# Shaping a nanobody against a MoaD/ThiS family protein

This site on a MoaD/ThiS family protein from Methanococcoides poses a mixed chemical problem. A strand offers backbone groups for hydrogen bonding, hydrophobic side chains lie between the strands and a helix, and charged residues sit nearby. A binder has to cover the greasy surface without leaving buried polar groups unpaired.

Target sequence: MSTTIKVKIFPDTPDGQAINVPDGSTYEDLLNVMDINQELVILLNDGKAVPIDDVVIEGTVTILKAISGG

Starting nanobody (VHH): QVQLVESGGGLVQAGGSLKVSCAASGRPISDFYMAWFRQAPGKEREFVSGIYRNEVSAYADSVKGRFTISRDNTKNTVSLQMDSLKPEDTAVYYCAAMRPGGLNLFSVSEMDYWGQGTQVTVSS

This is the structural model for those sequences.
């Protein structure tokens, strides 16, 4: 079974895309699938920060790119 | 280098179904994220659907629930099953491939290789 989420990446893709992930996937699993380095981003679900080891739930996931991650 | 060739386009009535396919040569599609884009006359090329290397799929809101992307690494093809077609789905459909890396969803600027397109026309 799968969970469908809307994923937006700011500033590059603000309109977003619907992504189907297997049920039980974590936000870390999502980032790994997309080859996104988790150290360079902040994740929000429906506007609230989420830990990357949480299980993905329905909602809109916003990925905020860090401008200077030094 | 990789070459992408689309096939399966045609004329279909609204509410109907059509499957378009993209054959890749030169490199295995397992090296790439694969995607379908479309372009209607007078509009910008827009994302339709994509598939990551591990079978996770993405869809534009306008096609979610109606279109299904799949790939066959053995045949080196990616396909788009289009159901419940509407006149607004009329467009040239393009297969595209993106090398992994970066912080990207599927976008026109991120695609490394493009096919020549196949016309899909949905009549009312």
């Amino acid at each position: 079974m799968s969970t469908t989420i809307k994923v937006k990446i700011f500033p590059d893709t603000p309109d977003g895309q619907a992504i189907n992930v297997p049920d039980g996937s974590t936000y870390e699993d999502l980032l790994n699938v997309m080859d996104i380095n988790q150290e360079l981003v902040i994740l929000l679900n429906d506007g609230k920060a989420v830990p990357i080891d949480d299980v993905v739930i329905e909602g809109t996931v916003t990925i905020l790119k860090a401008i200077s991650g030094g | 280098q990789v070459q992408l060739v689309e096939s399966g386009g045609g004329l279909v009535q609204a509410g109907g179904s059509l499957k378009v396919s993209c054959a890749a040569s030169g490199r295995p599609i397992s090296d790439f994220y694969m995607a379908w884009f479309r372009q209607a006359p007078g509009k910008e090329r827009e994302f339709v659907s994509g598939i990551y290397r591990n079978e996770v799929s993405a869809y534009a809101d306008s096609v979610k629930g109606r279109f299904t992307i799949s790939r066959d690494n053995t045949k080196n093809t990616v396909s788009l099953q289009m159901d419940s077609l509407k006149p607004e789905d009329t467009a040239v459909y393009y297969c595209a491939a993106m090398r992994p890396g970066g912080l990207n969803l599927f976008s026109v600027s991120e695609m490394d290789y493009w096919g020549q397109g196949t016309q899909v026309t949905v009549s009312s």

All structures and binding outcomes here are model predictions, and experiments might show something different. Numbering is sequential along each chain, with no antibody scheme. Target residues are always labelled as such; all others belong to the binder.

In the starting design, S57 and Y59 in the CDR2 loop pair backbone to backbone with target N20 and A18. Y52 rests on target V33 and M34, while R53 and D61 form salt bridges with target D35 and K6, respectively. In CDR3, L105 lies against target V7, I9, T13, Q17 and M34. Each step is compared with the working design, meaning the best so far.

## Step 1: S to T at position 57, L to F at position 103

Is predicted binding worse or better with T57 and F103?

Result: Neither; it is about the same, and the starting design stays. Beforehand, S57 pairs with target N20, and L103 in CDR3 touches target I36 and K65. The variant cannot be placed reliably on the target, so its contacts are unknown.

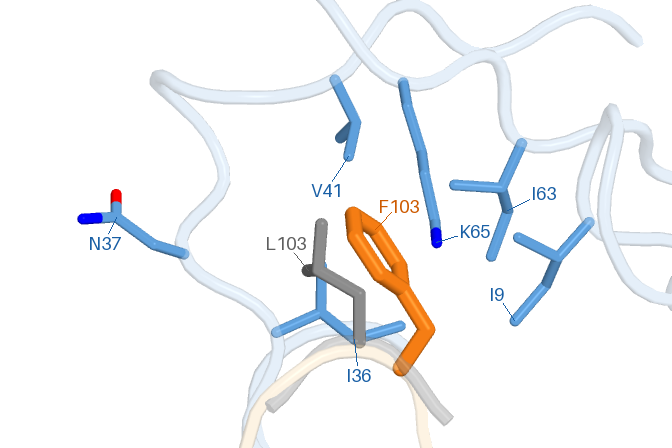
L to F at position 103, with the old side chain gray, the new one orange, and target residues including I36 and K65 blue. Each close-up shows one of several predicted models, with close polar atoms joined by dashes; a bond that most other predictions lack is treated as absent in the text.

## Step 2: Y to M at position 52, L to F at position 105

Imagine the working design with M52 and F105. How would its predicted affinity compare?

Result: Lower, so both are discarded. The substitutions remove a ring beside target V33 and M34 and introduce one at leucine's hydrophobic patch. Either could spoil the fit, but there is no dependable structure to check.

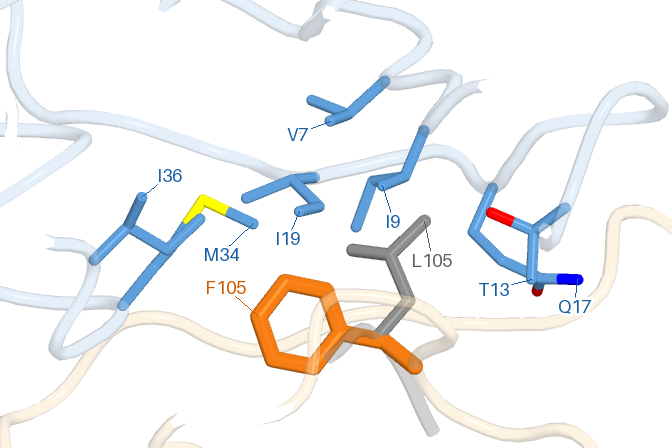
L to F at position 105, with target V7, I9, T13, Q17 and M34.

## Step 3: Y to F at positions 33 and 52

Do these phenylalanines sacrifice predicted binding strength?

Result: Yes, and both tyrosines stay. Each substitution removes a hydroxyl, and in CDR1, F33 could not reproduce a side-chain hydrogen bond from Y33 to target D35. That is only a possible cause, since the variant's placement is uncertain.

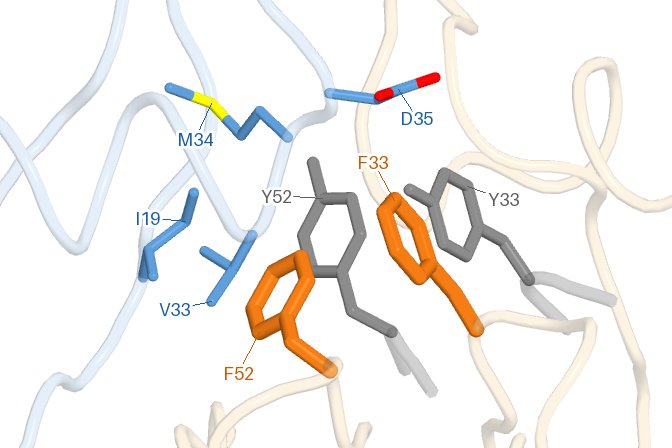
Y to F at positions 33 and 52, with target I19, V33, M34 and D35.

## Step 4: Y to F at position 59, N to G at position 104

Is this pair neutral as far as predicted binding goes?

Result: No, it is highly beneficial, and both enter the working design. F59 keeps the backbone bond to target A18 and now packs against target T4, A18 and N20. Position 104 in CDR3 only grazes the target before and after, while L103 trades target K65 for I9. Better ring packing or glycine's backbone freedom could be responsible.

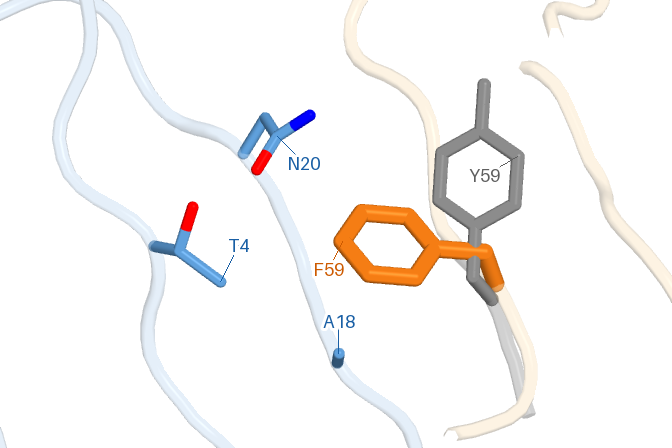
Y to F at position 59, with target T4, A18 and N20.

## Step 5: Y to H at position 33

Is H33 predicted to make this a better binder?

Result: Yes, and it is carried forward. In the working design, Y33 donates a hydrogen bond to the backbone of target V33, whereas H33 bonds to target D35. The shorter polar ring probably suits this acidic neighbor better.

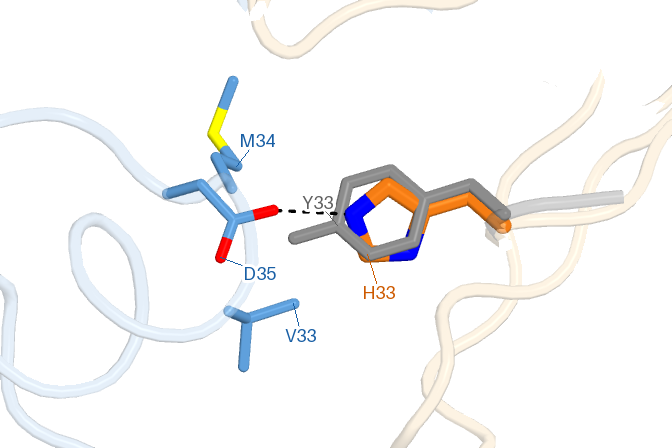
Y to H at position 33, with target V33, M34 and D35.

## Step 6: Y to F at position 52, N to S at position 54

Is predicted binding worse or better with F52 and S54?

Result: Far worse, so neither is kept. F52 still meets target I19, V33 and M34, and S54 still meets target V33. Elsewhere, L103 shifts from target D12 to K65, and P100 gains target D35. These contacts do not explain so large a loss.

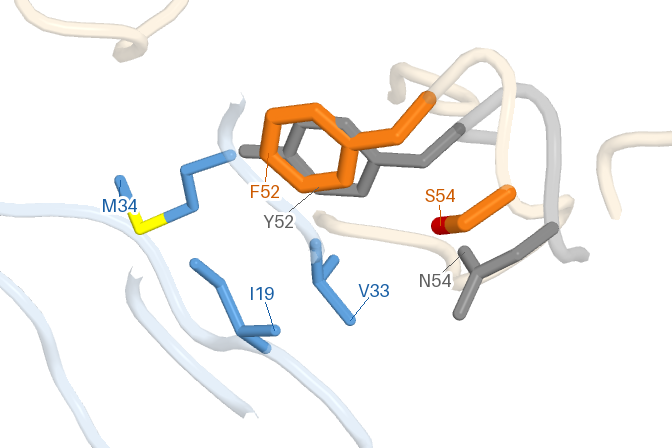
Y to F at position 52 and N to S at position 54, with target I19, V33 and M34.

## Step 7: A to S at position 58, L to V at position 105

Imagine a version differing only by S58 and V105. How would its computed affinity compare?

Result: Much lower, and the pair is dropped. Where A58 makes only light contact, S58 touches target Q17 and bonds to the backbone of target A18. However, V105 keeps only target I9 and T13, losing V7, Q17 and M34. Valine may be too short to fill this patch.

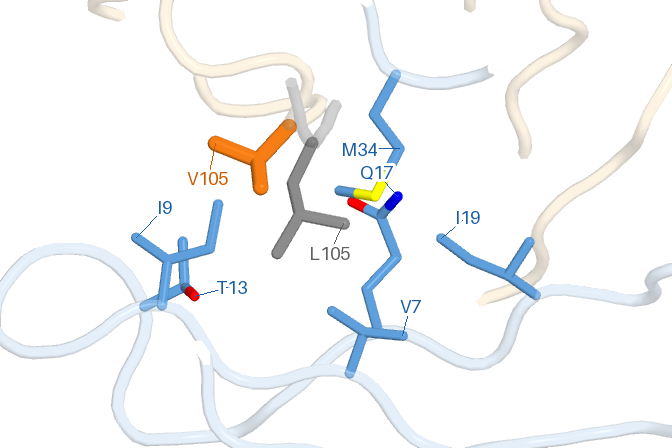
L to V at position 105, with target V7, I9, T13, Q17 and M34.

## Step 8: R to N at position 53, S to Q at position 57

Do N53 and Q57 sacrifice predicted binding strength?

Result: Yes, so the working design stands. R53 only brushes target D35 here, and N53 has no lasting contact. Q57 keeps the backbone pairing with target N20 but loses serine's additional hydrogen bond to it. Losing either that bond or the positive charge near target D35 might matter.

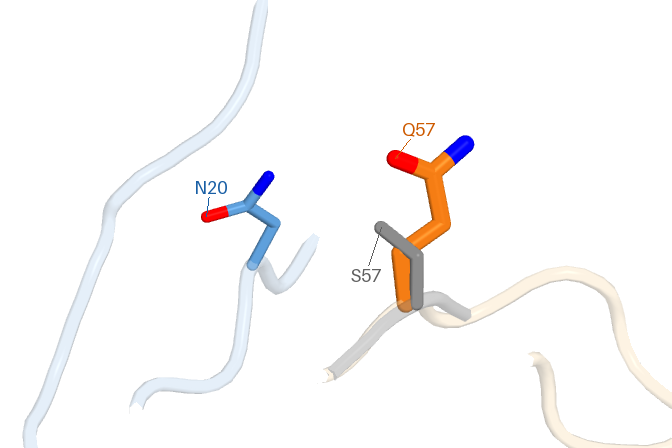
S to Q at position 57, with target N20.

## Step 9: S to Q at position 57, G to A at position 101

Are Q57 and A101 together neutral for predicted binding?

Result: Yes, roughly, and neither is adopted. Q57 again loses the extra bond to target N20, position 101 still skims target D35, and some CDR3 packing disappears. Glutamine's tolerance here suggests, without proving, that the loss in step 8 comes from removing arginine.

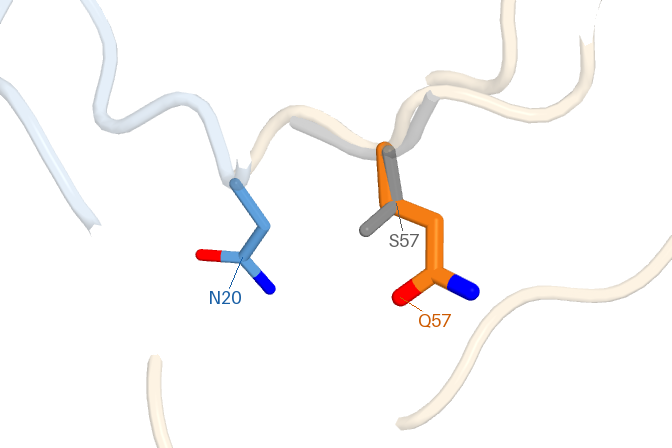
S to Q at position 57, beside target N20.

## Step 10: N to S at position 54, L to V at position 103

Are S54 and V103 expected to make this a better binder?

Result: Yes, and both join the working design. S54 eases away from target V33, while V103 keeps target D12 and gives up I9. Reduced contact does not readily explain the gain. Serine's presence in an improved design does cast suspicion on F52 in step 6.

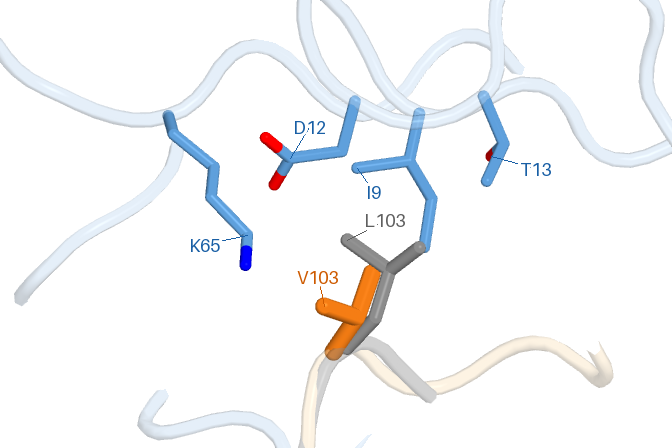
L to V at position 103, with target I9, D12, T13 and K65.

## Step 11: S to Y at position 57, G to A at position 101

Is modelled binding worse or better with Y57 and A101?

Result: Better, and both are kept. Y57 adds packing against target N20 to its backbone pairing. Nearby, Y52, E55 and V56 gain target I19, P22 and V21, respectively. A101 loses glycine's backbone bond to target D35, and V103 leaves target D12. A more closely seated CDR2 may outweigh those losses, though neither substitution is tested alone.

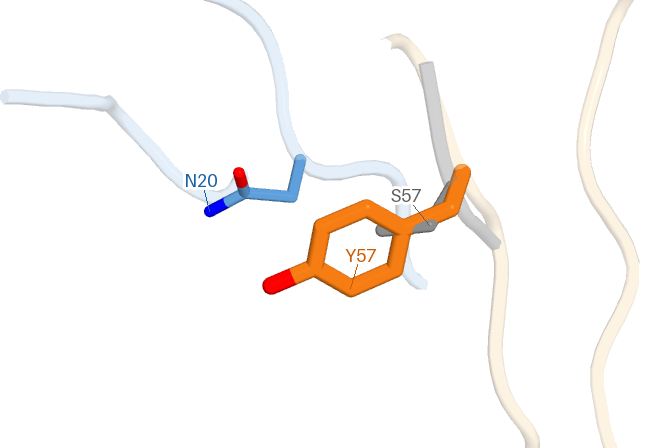
S to Y at position 57, with target N20.

## Step 12: G to A at position 104

Imagine A104 as the only difference. How would predicted affinity compare?

Result: Lower, so glycine stays. Alanine presses against target I9, M34 and I36, which glycine merely grazes. Yet the backbone bonds from G102 and V103 to target K65 vanish, and L105 loses target I19. The added methyl group seems to gain local contact at the expense of the loop's overall fit.

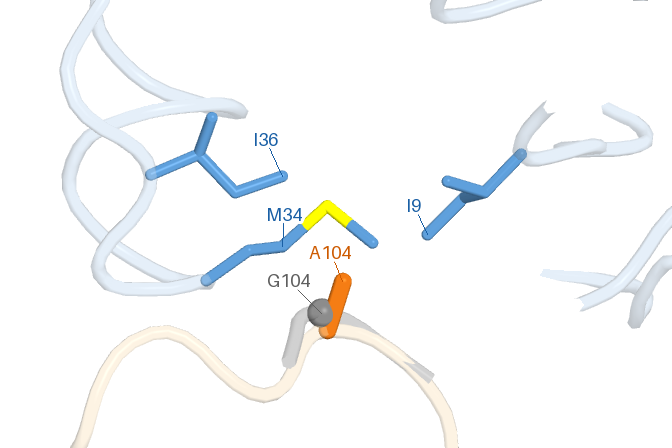
G to A at position 104, with target I9, M34 and I36.

## Step 13: A to M at position 58, L to Y at position 105

Do M58 and Y105 sacrifice computed binding strength?

Result: Yes, a great deal, and both are rejected. M58 makes firmer contact with target Q17 and I19. Y105 touches target I9, D12 and T13 but loses V7, Q17, I19 and M34, and the loop's backbone bonds to target K65 disappear. A large ring with a polar tip probably cannot settle where leucine does.

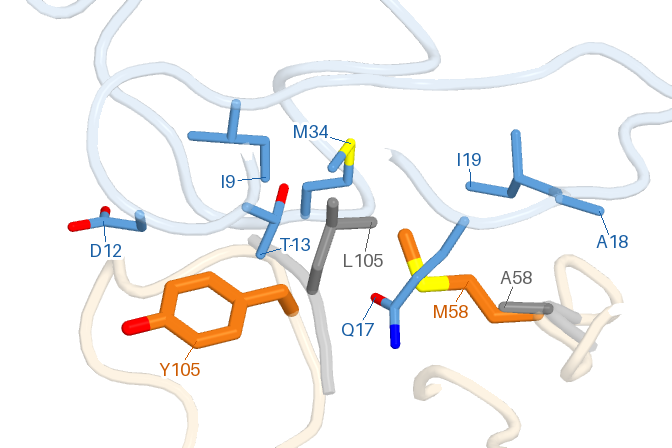
A to M at position 58 and L to Y at position 105, with target I9, D12, T13, Q17 and I19.

## Step 14: V to L at position 56, L to I at position 105

Are L56 and I105 neutral as far as predicted binding goes?

Result: No, the pair is highly detrimental and is set aside. L56 adds target I19 and P22 to its contacts with V21 and V33, but I105 retains only target I9 and T13. Isoleucine matches leucine in size yet branches nearer the backbone, as valine does, which suggests that shape matters here.

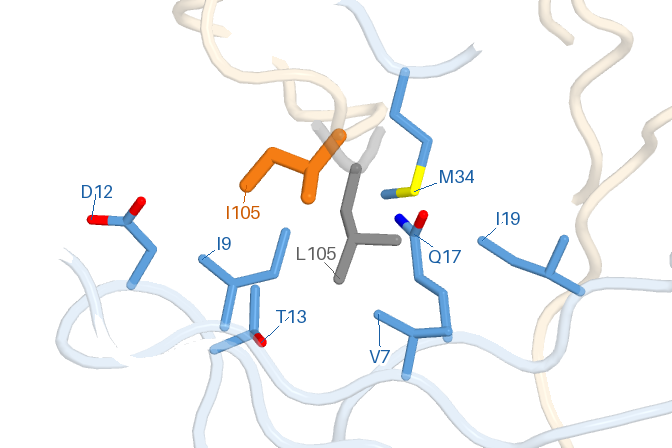
L to I at position 105, with target V7, I9, T13, Q17, I19 and M34.

## Step 15: H to Y at position 33, Y to S at position 57

Are Y33 and S57 predicted to make this a better binder?

Result: No, a worse one, so H33 and Y57 remain. Y33 keeps a bond to target D35, adds bonds to the backbone of target V33 and M34, and leans on the latter. S57 keeps only its backbone pairing with target N20, while V56 loses target V21 and L105 loses target I19. The extra hydrogen bonds apparently fail to offset the lost packing.

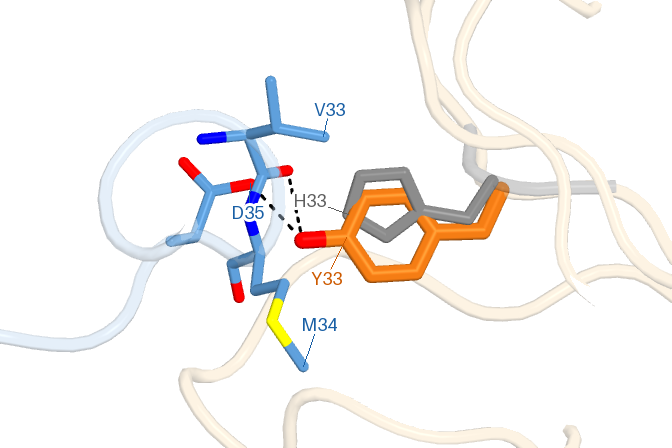
H to Y at position 33, with target V33, M34 and D35.

## Step 16: Y to T at position 57, L to F at position 105

Is predicted binding worse or better with T57 and F105?

Result: Far worse, and neither is kept. T57 exchanges packing against target N20 for an extra hydrogen bond. F105 picks up target G16 but loses V7, I19 and M34. Despite some new contacts elsewhere, the R53 salt bridge and the packing of E55 and V56 also go, suggesting that both loops are disturbed.

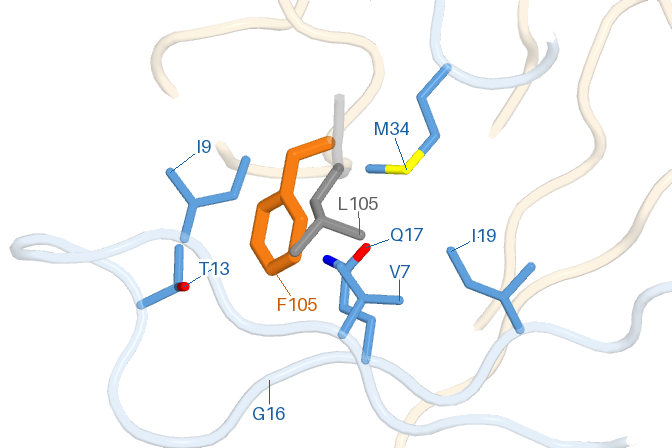
L to F at position 105, with target V7, I9, T13, G16, Q17, I19 and M34.

## The resulting design

The best design comes from step 11 and is predicted to bind far better than the start. Its new residues are H33, S54, Y57, F59, A101, V103 and G104.

Final sequence: QVQLVESGGGLVQAGGSLKVSCAASGRPISDFHMAWFRQAPGKEREFVSGIYRSEVYAFADSVKGRFTISRDNTKNTVSLQMDSLKPEDTAVYYCAAMRPAGVGLFSVSEMDYWGQGTQVTVSS

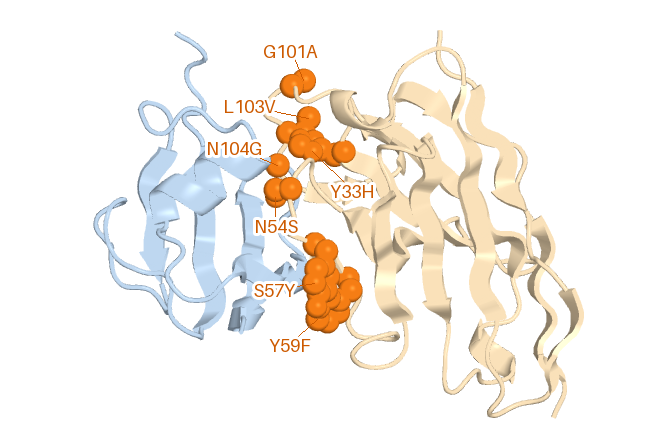
The whole final complex, with the target pale blue, the binder pale orange, and side chains that differ from the start as orange spheres.

## What this target wants from a binder

Along the target strand, the predictions favor aromatic residues at 57 and 59, which combine packing with backbone pairing to target N20 and A18. Near the helix, they favor Y52 against target I19, V33 and M34, with polar H33 and positive R53 facing target D35. Framework residues F47 and D61 support the interface at target Q17 and K6.

In CDR3, they favor glycine at 104, which appears to let the loop's backbone reach target K65, and leucine at 105, which spans the patch around target V7, I9, I19 and M34.

They argue against aromatic or beta-branched residues at 105 and against replacing Y52 or R53, although each of those substitutions is tested only alongside another. They also argue against enlarging G104: added contact at one position can cost more across the rest of the loop.